User: The target is an anti-sigma factor antagonist from Pseudomonadota: MSIELEAFPRDGMTVVVVKGEIDGSSAPKLQEKILPLLQNDSALVLDLGAVSYMSSAGLRMLLLLYRHAASHNGRVAIAGLAESIRDTMEITGFLKFFTVANSVDEALQTLKKG

The starting antibody Fv, with heavy (HC) and light (LC) chains each numbered sequentially, is: VH: QVQLQESGPGLVKPSETLSLTCTVSGFSVTSYDLHWVRQAPGKGLEWLGVIYSRGSTDYNTPFTSRLTISVDTSKNQFSLKLSSVTAADTAVYYCARSKYGYFAHWGQGTLVTVSS VL: EIVLTQSPDFQSVTPKEKVTITCRASQSVLLLLHWYQQKPDQSPKLLIKHISTLASGIPSRFSGSGSGTDFTLTINSLEAEDAATYYCQQSLEDPLTFGQGTKLEIK

This is the structural model for those sequences.
Amino acid sequence: MSIELEAFPRDGMTVVVVKGEIDGSSAPKLQEKILPLLQNDSALVLDLGAVSYMSSAGLRMLLLLYRHAASHNGRVAIAGLAESIRDTMEITGFLKFFTVANSVDEALQTLKKG
Amino acid sequence: QVQLQESGPGLVKPSETLSLTCTVSGFSVTSYDLHWVRQAPGKGLEWLGVIYSRGSTDYNTPFTSRLTISVDTSKNQFSLKLSSVTAADTAVYYCARSKYGYFAHWGQGTLVTVSS
Amino acid sequence: EIVLTQSPDFQSVTPKEKVTITCRASQSVLLLLHWYQQKPDQSPKLLIKHISTLASGIPSRFSGSGSGTDFTLTINSLEAEDAATYYCQQSLEDPLTFGQGTKLEIK
Repeated sequence: MSIELEAFPRDGMTVVVVKGEIDGSSAPKLQEKILPLLQNDSALVLDLGAVSYMSSAGLRMLLLLYRHAASHNGRVAIAGLAESIRDTMEITGFLKFFTVANSVDEALQTLKKG
Repeated sequence: QVQLQESGPGLVKPSETLSLTCTVSGFSVTSYDLHWVRQAPGKGLEWLGVIYSRGSTDYNTPFTSRLTISVDTSKNQFSLKLSSVTAADTAVYYCARSKYGYFAHWGQGTLVTVSS
Repeated sequence: EIVLTQSPDFQSVTPKEKVTITCRASQSVLLLLHWYQQKPDQSPKLLIKHISTLASGIPSRFSGSGSGTDFTLTINSLEAEDAATYYCQQSLEDPLTFGQGTKLEIK
């Protein structure tokens, strides 16, 4: 897998840091590791600041994480999206499903308020 | 101008391998997700599988043991091989591209009949 | 697997009338629901992507609506050329799936 993932607790939430490329081969593996972290009433910040590429499979994975979180009264925020990825999500209408922040700190603060 | 065109034998014998090629122009096979969809006579559309732009594949459950989708970047083509065919595999086979999961560009389709 | 169920299977309609076709998903597909038109001996043609966005070159008499699991394709004033079979398709999960189709005929 050309992808690295680390998860750690912060401010009563979970921060998941992803590094590398999210494509059709890596997206399912990331999903397997992240879904268990989306327990009932949990909040998760997905730090994508070190993600250099995201395919359509990667965008779909983000939406599947959202659907899982929503069905379990959880929340997902995304931090550090590259401009090209953010633009694609905006054009497709995918961006509206997520709390999006420029940094992990901003995402954590937003999730605390809401 | 974006074009996709299926080619291959129109008749395949039972138990043999159905092999089709999709030749594309106006885009690179490495820049989009590439799909095969089929339609049996008088029936609906059935998704067979995809090869993603970076080379990984996913196949519809009934076909996981029989289907191979592959890319030839030097010819700007992708292909389908379906082994151990039966009469139930008689259909029009379409190639199509996507980037966001919907299919704006399709080939014209090619009928493949499985018969002795 | 997400099952898409269309209604009706078949409808005979008069030109200039409003036609609605429904698609129900067995689980939420969020906004990843698309509509196609297929005329006899032709490839499917994309009509609408992401619930309500018209594809390039599609007449404004076509529209889509809905959310989550329940979706509608509307043809606001039917033209004779709209006789075809219509399919919904979801792209949230592999396997990608299509509805069973709705055939429209002109009276």

Model: All structures and binding effects here are computed, not measured.

User: The first trial is LC S28Y. The serine makes a backbone hydrogen bond with target R67. Say whether the mutation raises binding.

Model: It doesn't; predicted binding falls sharply. No reliable pose emerges, so poor accommodation of the bulky ring is only a guess.

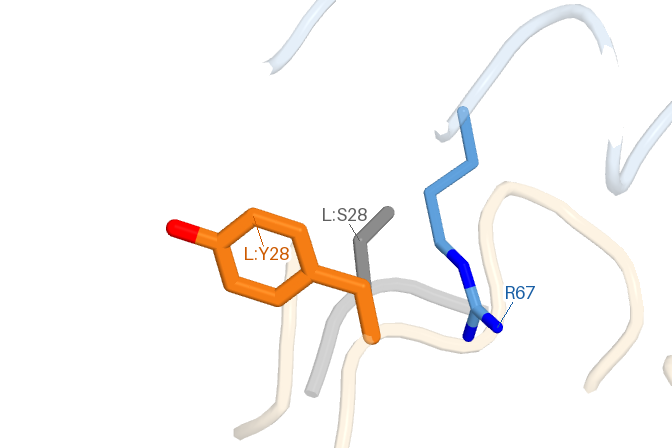
LC S28Y near target R67, with the old side chain gray, the new one orange and target residues blue. Each close-up shows one of several predicted models, with close polar atoms joined by dashes; a bond that most other predictions lack is treated as absent in the text.

User: HC R54 forms a salt bridge with target E21 and rests against target Y53. Does HC R54K tend to improve or spoil binding?

Model: It is predicted to spoil it badly, leaving the pose uncertain. Lysine keeps the charge, so arginine's reach and flat guanidinium group probably matter.

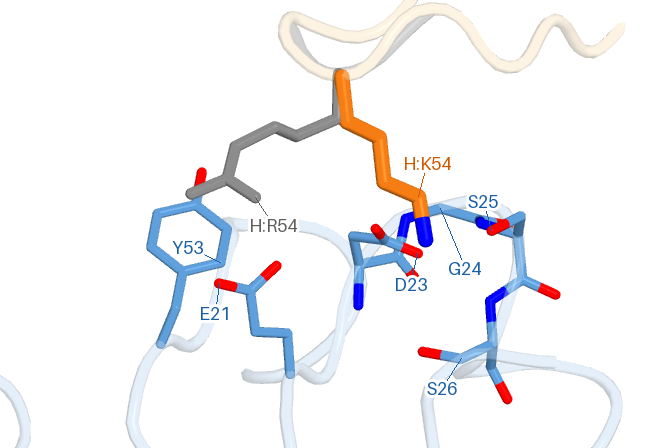
HC R54K overlaid on the earlier pose, near target E21, D23 and Y53.

User: HC S56 touches target G24 and S25, LC L30 touches target L63, Y66 and F97, and LC D94 pairs with target R60. Would binding be better or worse after HC S56E, LC L30V and LC D94L together?

Model: Much better, by prediction, making this the best design so far. HC E56 keeps both contacts and adds target D23, despite their like charges. LC V30 keeps target Y66 and F97, while LC L31 picks up target L63. LC L94 lies against target R60, replacing the salt bridge. Nonpolar packing may improve, but no single mutation can take the credit.

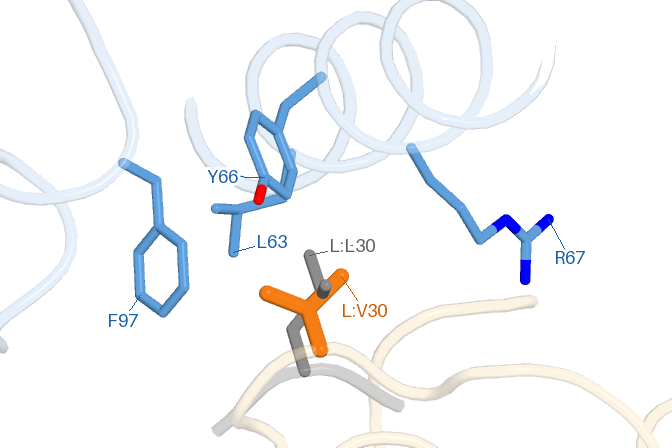
LC L30V beside target L63, Y66, R67 and F97.

User: HC S53 now grazes target Y53, LC S91 grazes target R60, and LC L92 packs against target L63, L64 and R67. State whether combining HC S53W, LC S91T and LC L92T is favourable or unfavourable.

Model: Strongly unfavourable in the prediction, with no dependable pose. Threonine may cover the target helix less well than LC L92, though either accompanying mutation could be responsible.

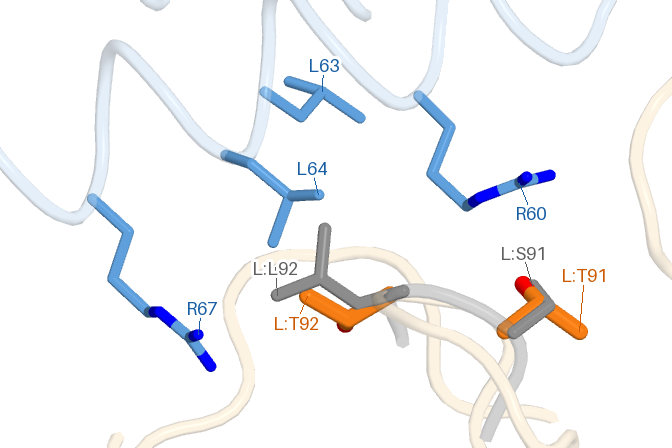
LC L92T and S91T overlaid on the earlier pose, near target R60, L63, L64 and R67.

User: Say whether HC R54E, reversing the charge that meets target E21 and Y53, raises binding.

Model: It doesn't; computed binding drops steeply, and the placement is unresolved. Glutamate loses the guanidinium group and probably repels target E21.

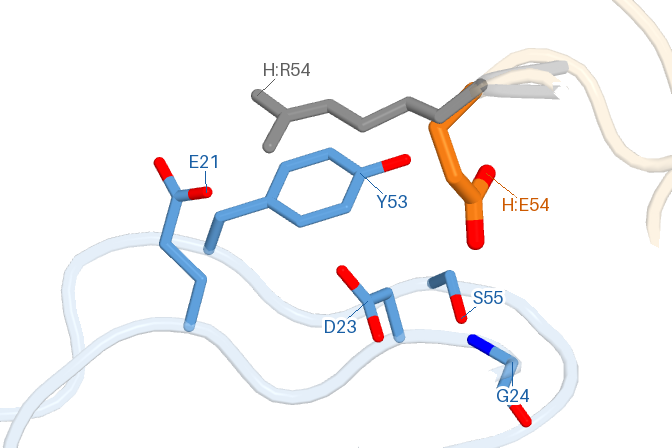
HC R54E overlaid on the earlier pose, near target E21, D23 and Y53.

User: HC Y100 lies against target T88 and T92. Does HC Y100N improve or spoil binding?

Model: It is expected to spoil it severely. Asparagine only brushes target L59 and T92, suggesting that this helical surface needs the ring's broad coverage.

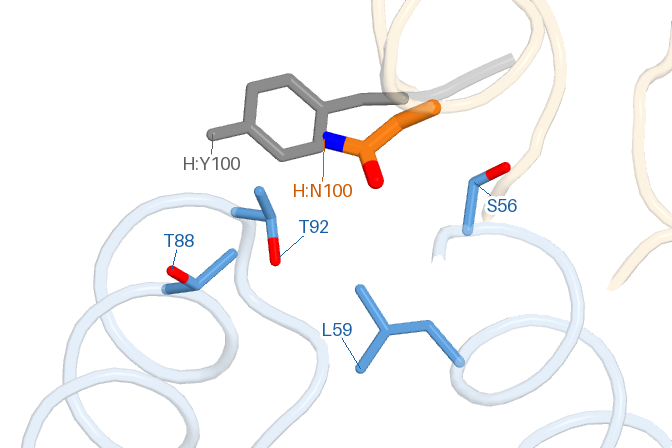
HC Y100N with target S56, L59, T88 and T92.

User: LC L31 and L32 both touch target L63 and F94, the former also reaching target F97. LC L92 touches target L63, L64 and R67. Would binding be better or worse after LC L31Y, L32D and L92F?

Model: Far worse, according to the prediction, which settles on no pose. Burying aspartate in this hydrophobic patch is probably costly, and the rings may crowd it, but these effects cannot be separated.

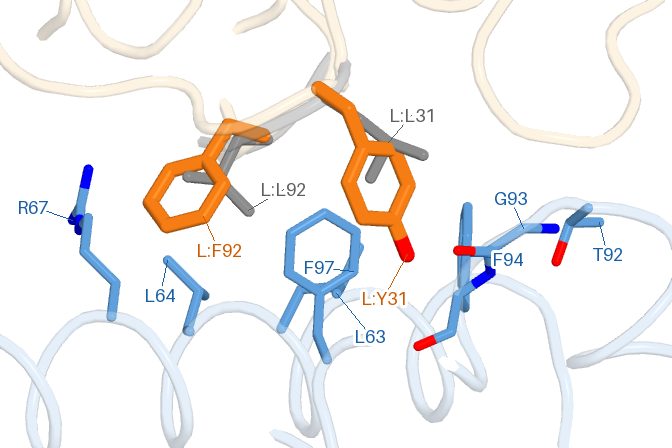
LC L31Y and L92F overlaid on the earlier pose, near target L63, L64, F94 and F97.

User: HC R54 engages target E21 and Y53, while HC D58 and LC S91 skim target R60. State whether HC R54G with HC D58A and LC S91D is favourable or unfavourable.

Model: Very unfavourable, as modelled, and the contacts are uncertain. Losing the arginine could be enough, given the earlier mutations there, though this trial doesn't isolate it.

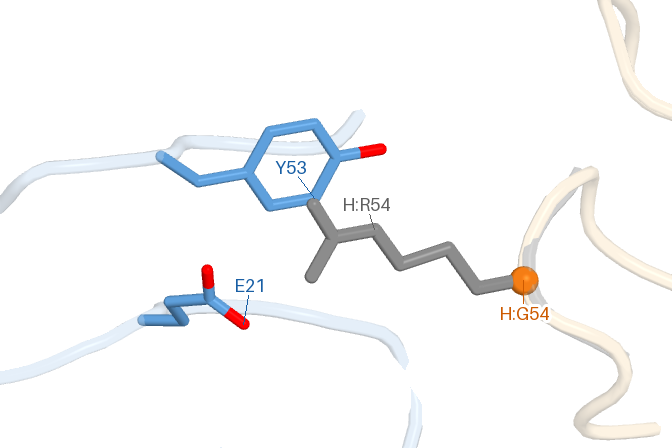
HC R54G overlaid on the earlier pose, beside target E21 and Y53.

User: HC A104 has no lasting contact with the target. Say whether HC A104D raises binding.

Model: It does, by a large predicted margin, and joins the best design so far. Aspartate has no lasting contact either, so the contacts don't explain the gain. An effect on the shape of CDR-H3 is possible.

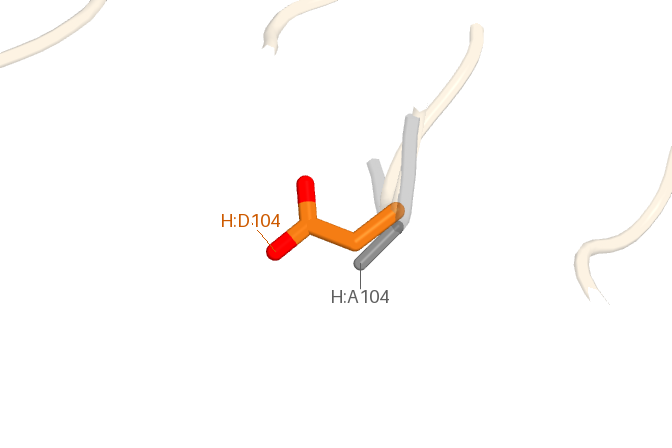
HC A104D, with no target residue close enough to show.

User: LC S91 only skims target R60. Does LC S91R improve or spoil binding?

Model: It spoils predicted binding heavily, and no clear pose remains. A long, positive side chain may lack room or repel target R60.

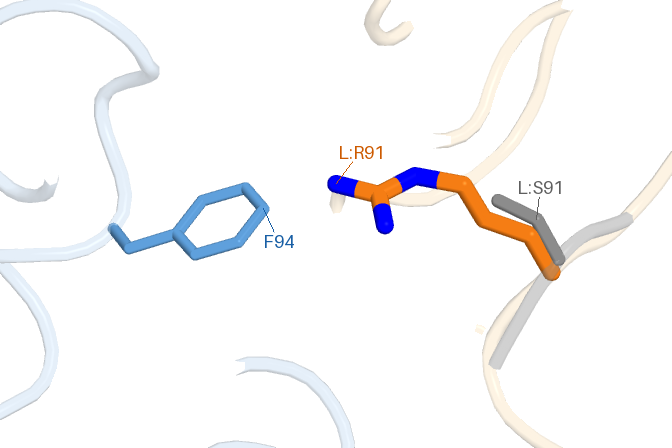
LC S91R overlaid on the earlier pose, near target F94.

User: Would binding be better or worse after HC R54W, replacing the arginine against target E21 and Y53?

Model: Much worse, the prediction suggests, with no trustworthy placement. Tryptophan offers a flat surface but no charge, and this site seems to want both.

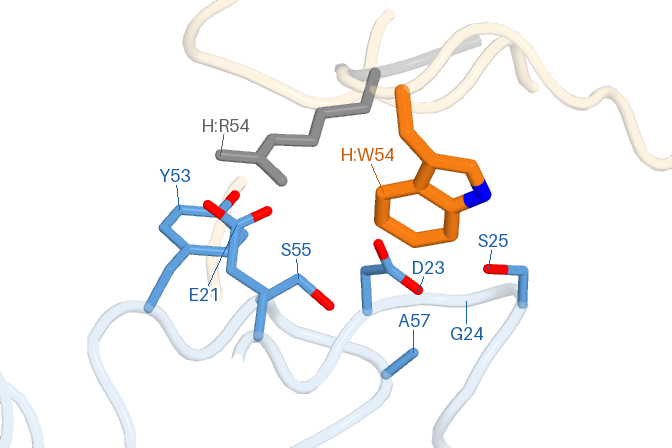
HC R54W with target residues including E21, D23 and Y53.

User: HC S53 makes only glancing contact with target Y53. State whether HC S53E is favourable or unfavourable.

Model: Favourable, as computed, and it enters the best design so far. Glutamate hydrogen-bonds to target Y53, and HC R54 gains a salt bridge with target D23. The longer side chain probably reaches a partner that serine holds poorly.

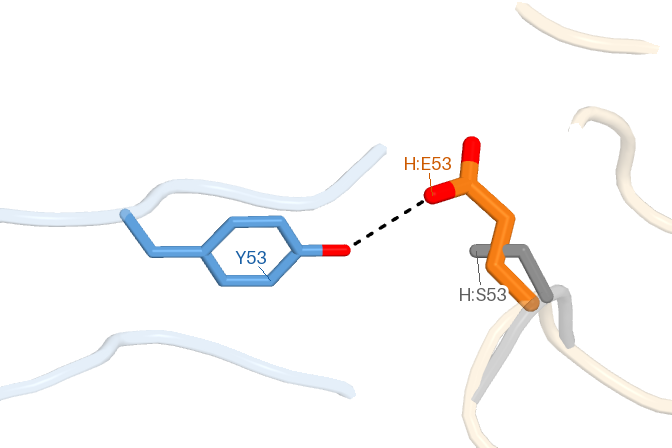
HC S53E beside target Y53.

User: LC S28 rests against target R67 and makes a backbone hydrogen bond with it. Say whether LC S28E raises binding.

Model: It doesn't; predicted binding is about level, so serine stays. Both contacts persist and LC V30 also reaches target R67, but glutamate adds no salt bridge. A backbone bond presumably serves either residue, although tyrosine is poorly tolerated.

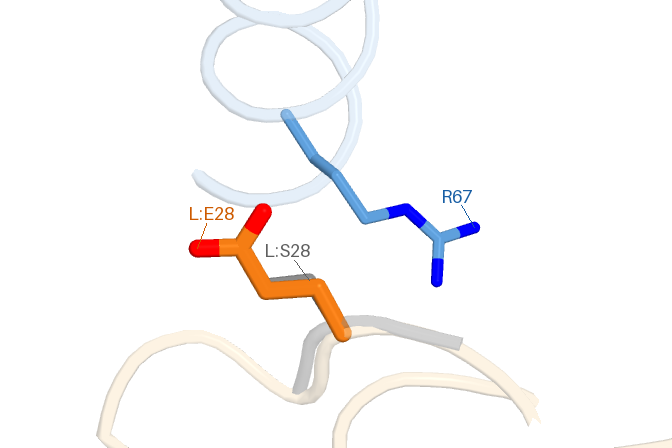
LC S28E beside target R67.

User: HC Y52 covers target G24 and A57 and hydrogen-bonds to target R60. Does HC Y52K improve or spoil binding?

Model: It is predicted to spoil it. Lysine merely brushes target G24. New backbone hydrogen bonds, linking HC E56 with target G24 and LC L92 with target R60, apparently cannot make up for the ring and hydroxyl.

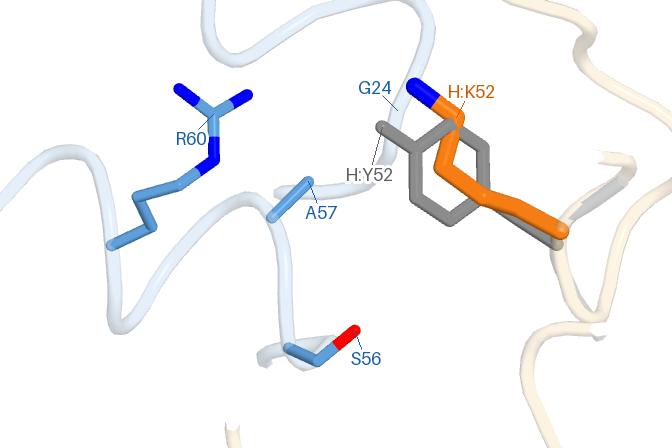
HC Y52K with target G24, S56, A57 and R60.

User: Besides that tyrosine's contacts, LC L31 touches target L63, G93, F94 and F97, and LC L92 touches target L63, L64 and R67. Would binding be better or worse after HC Y52W, LC L31D and LC L92N?

Model: Far worse, by prediction, without a reliable pose. Two leucines turn polar and the tyrosine hydroxyl disappears; any of these could contribute.

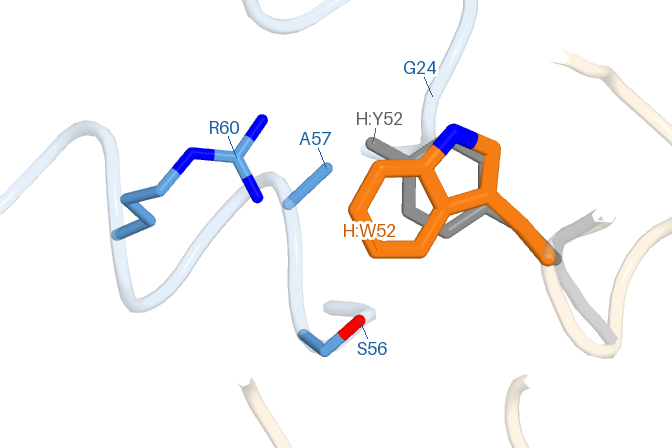
HC Y52W overlaid on the earlier pose, near target G24, S56, A57 and R60.

User: HC K99 just reaches target S56. State whether HC K99M is favourable or unfavourable.

Model: Neither; it looks neutral in the prediction, so lysine stays. Methionine makes no consistent contact, suggesting that the light touch matters little.

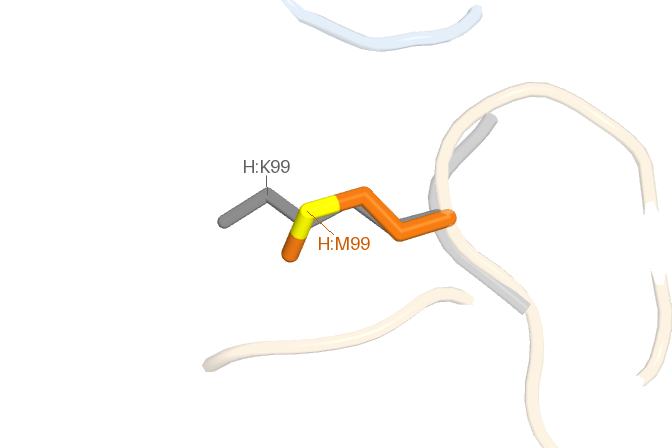
HC K99M, with no target residue close enough to show.

User: Which design is best overall, and what does this target want?

Model: The best carries HC S53E, S56E and A104D with LC L30V and D94L. It has a confidently modelled interface and is predicted to bind far better than the start: VH: QVQLQESGPGLVKPSETLSLTCTVSGFSVTSYDLHWVRQAPGKGLEWLGVIYERGETDYNTPFTSRLTISVDTSKNQFSLKLSSVTAADTAVYYCARSKYGYFDHWGQGTLVTVSS VL: EIVLTQSPDFQSVTPKEKVTITCRASQSVVLLLHWYQQKPDQSPKLLIKHISTLASGIPSRFSGSGSGTDFTLTINSLEAEDAATYYCQQSLELPLTFGQGTKLEIK

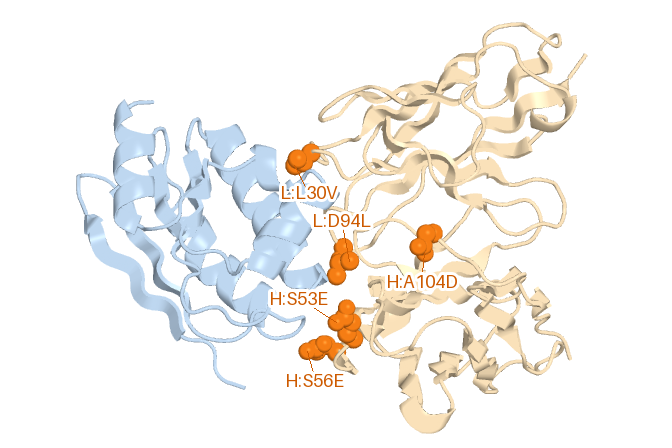
The final complex, with the target pale blue, the binder pale orange and mutated side chains as orange spheres.

On the heavy chain, the predictions favour arginine at HC 54 against target E21, D23 and Y53, with glutamate at HC 53 hydrogen-bonding to target Y53. They favour tyrosine at HC 52 for target G24, A57 and R60, and at HC 100 for target L59, T88 and T92. Aspartate at HC 104 helps without steady contact.

On the light chain, they favour aliphatic side chains at LC 30, 31, 32 and 92 over the target's helical patch of L63, L64, Y66, F94 and F97, although that evidence comes from combined mutations. The hydrogen bond from HC D33 to target S56 and the salt bridge from LC E93 to target R67 persist but are untested.

The predictions argue against replacing HC R54, even with lysine, trading either tyrosine's ring for a polar chain, putting tyrosine at LC 28 or arginine at LC 91, and probably against making the leucines on the hydrophobic patch polar.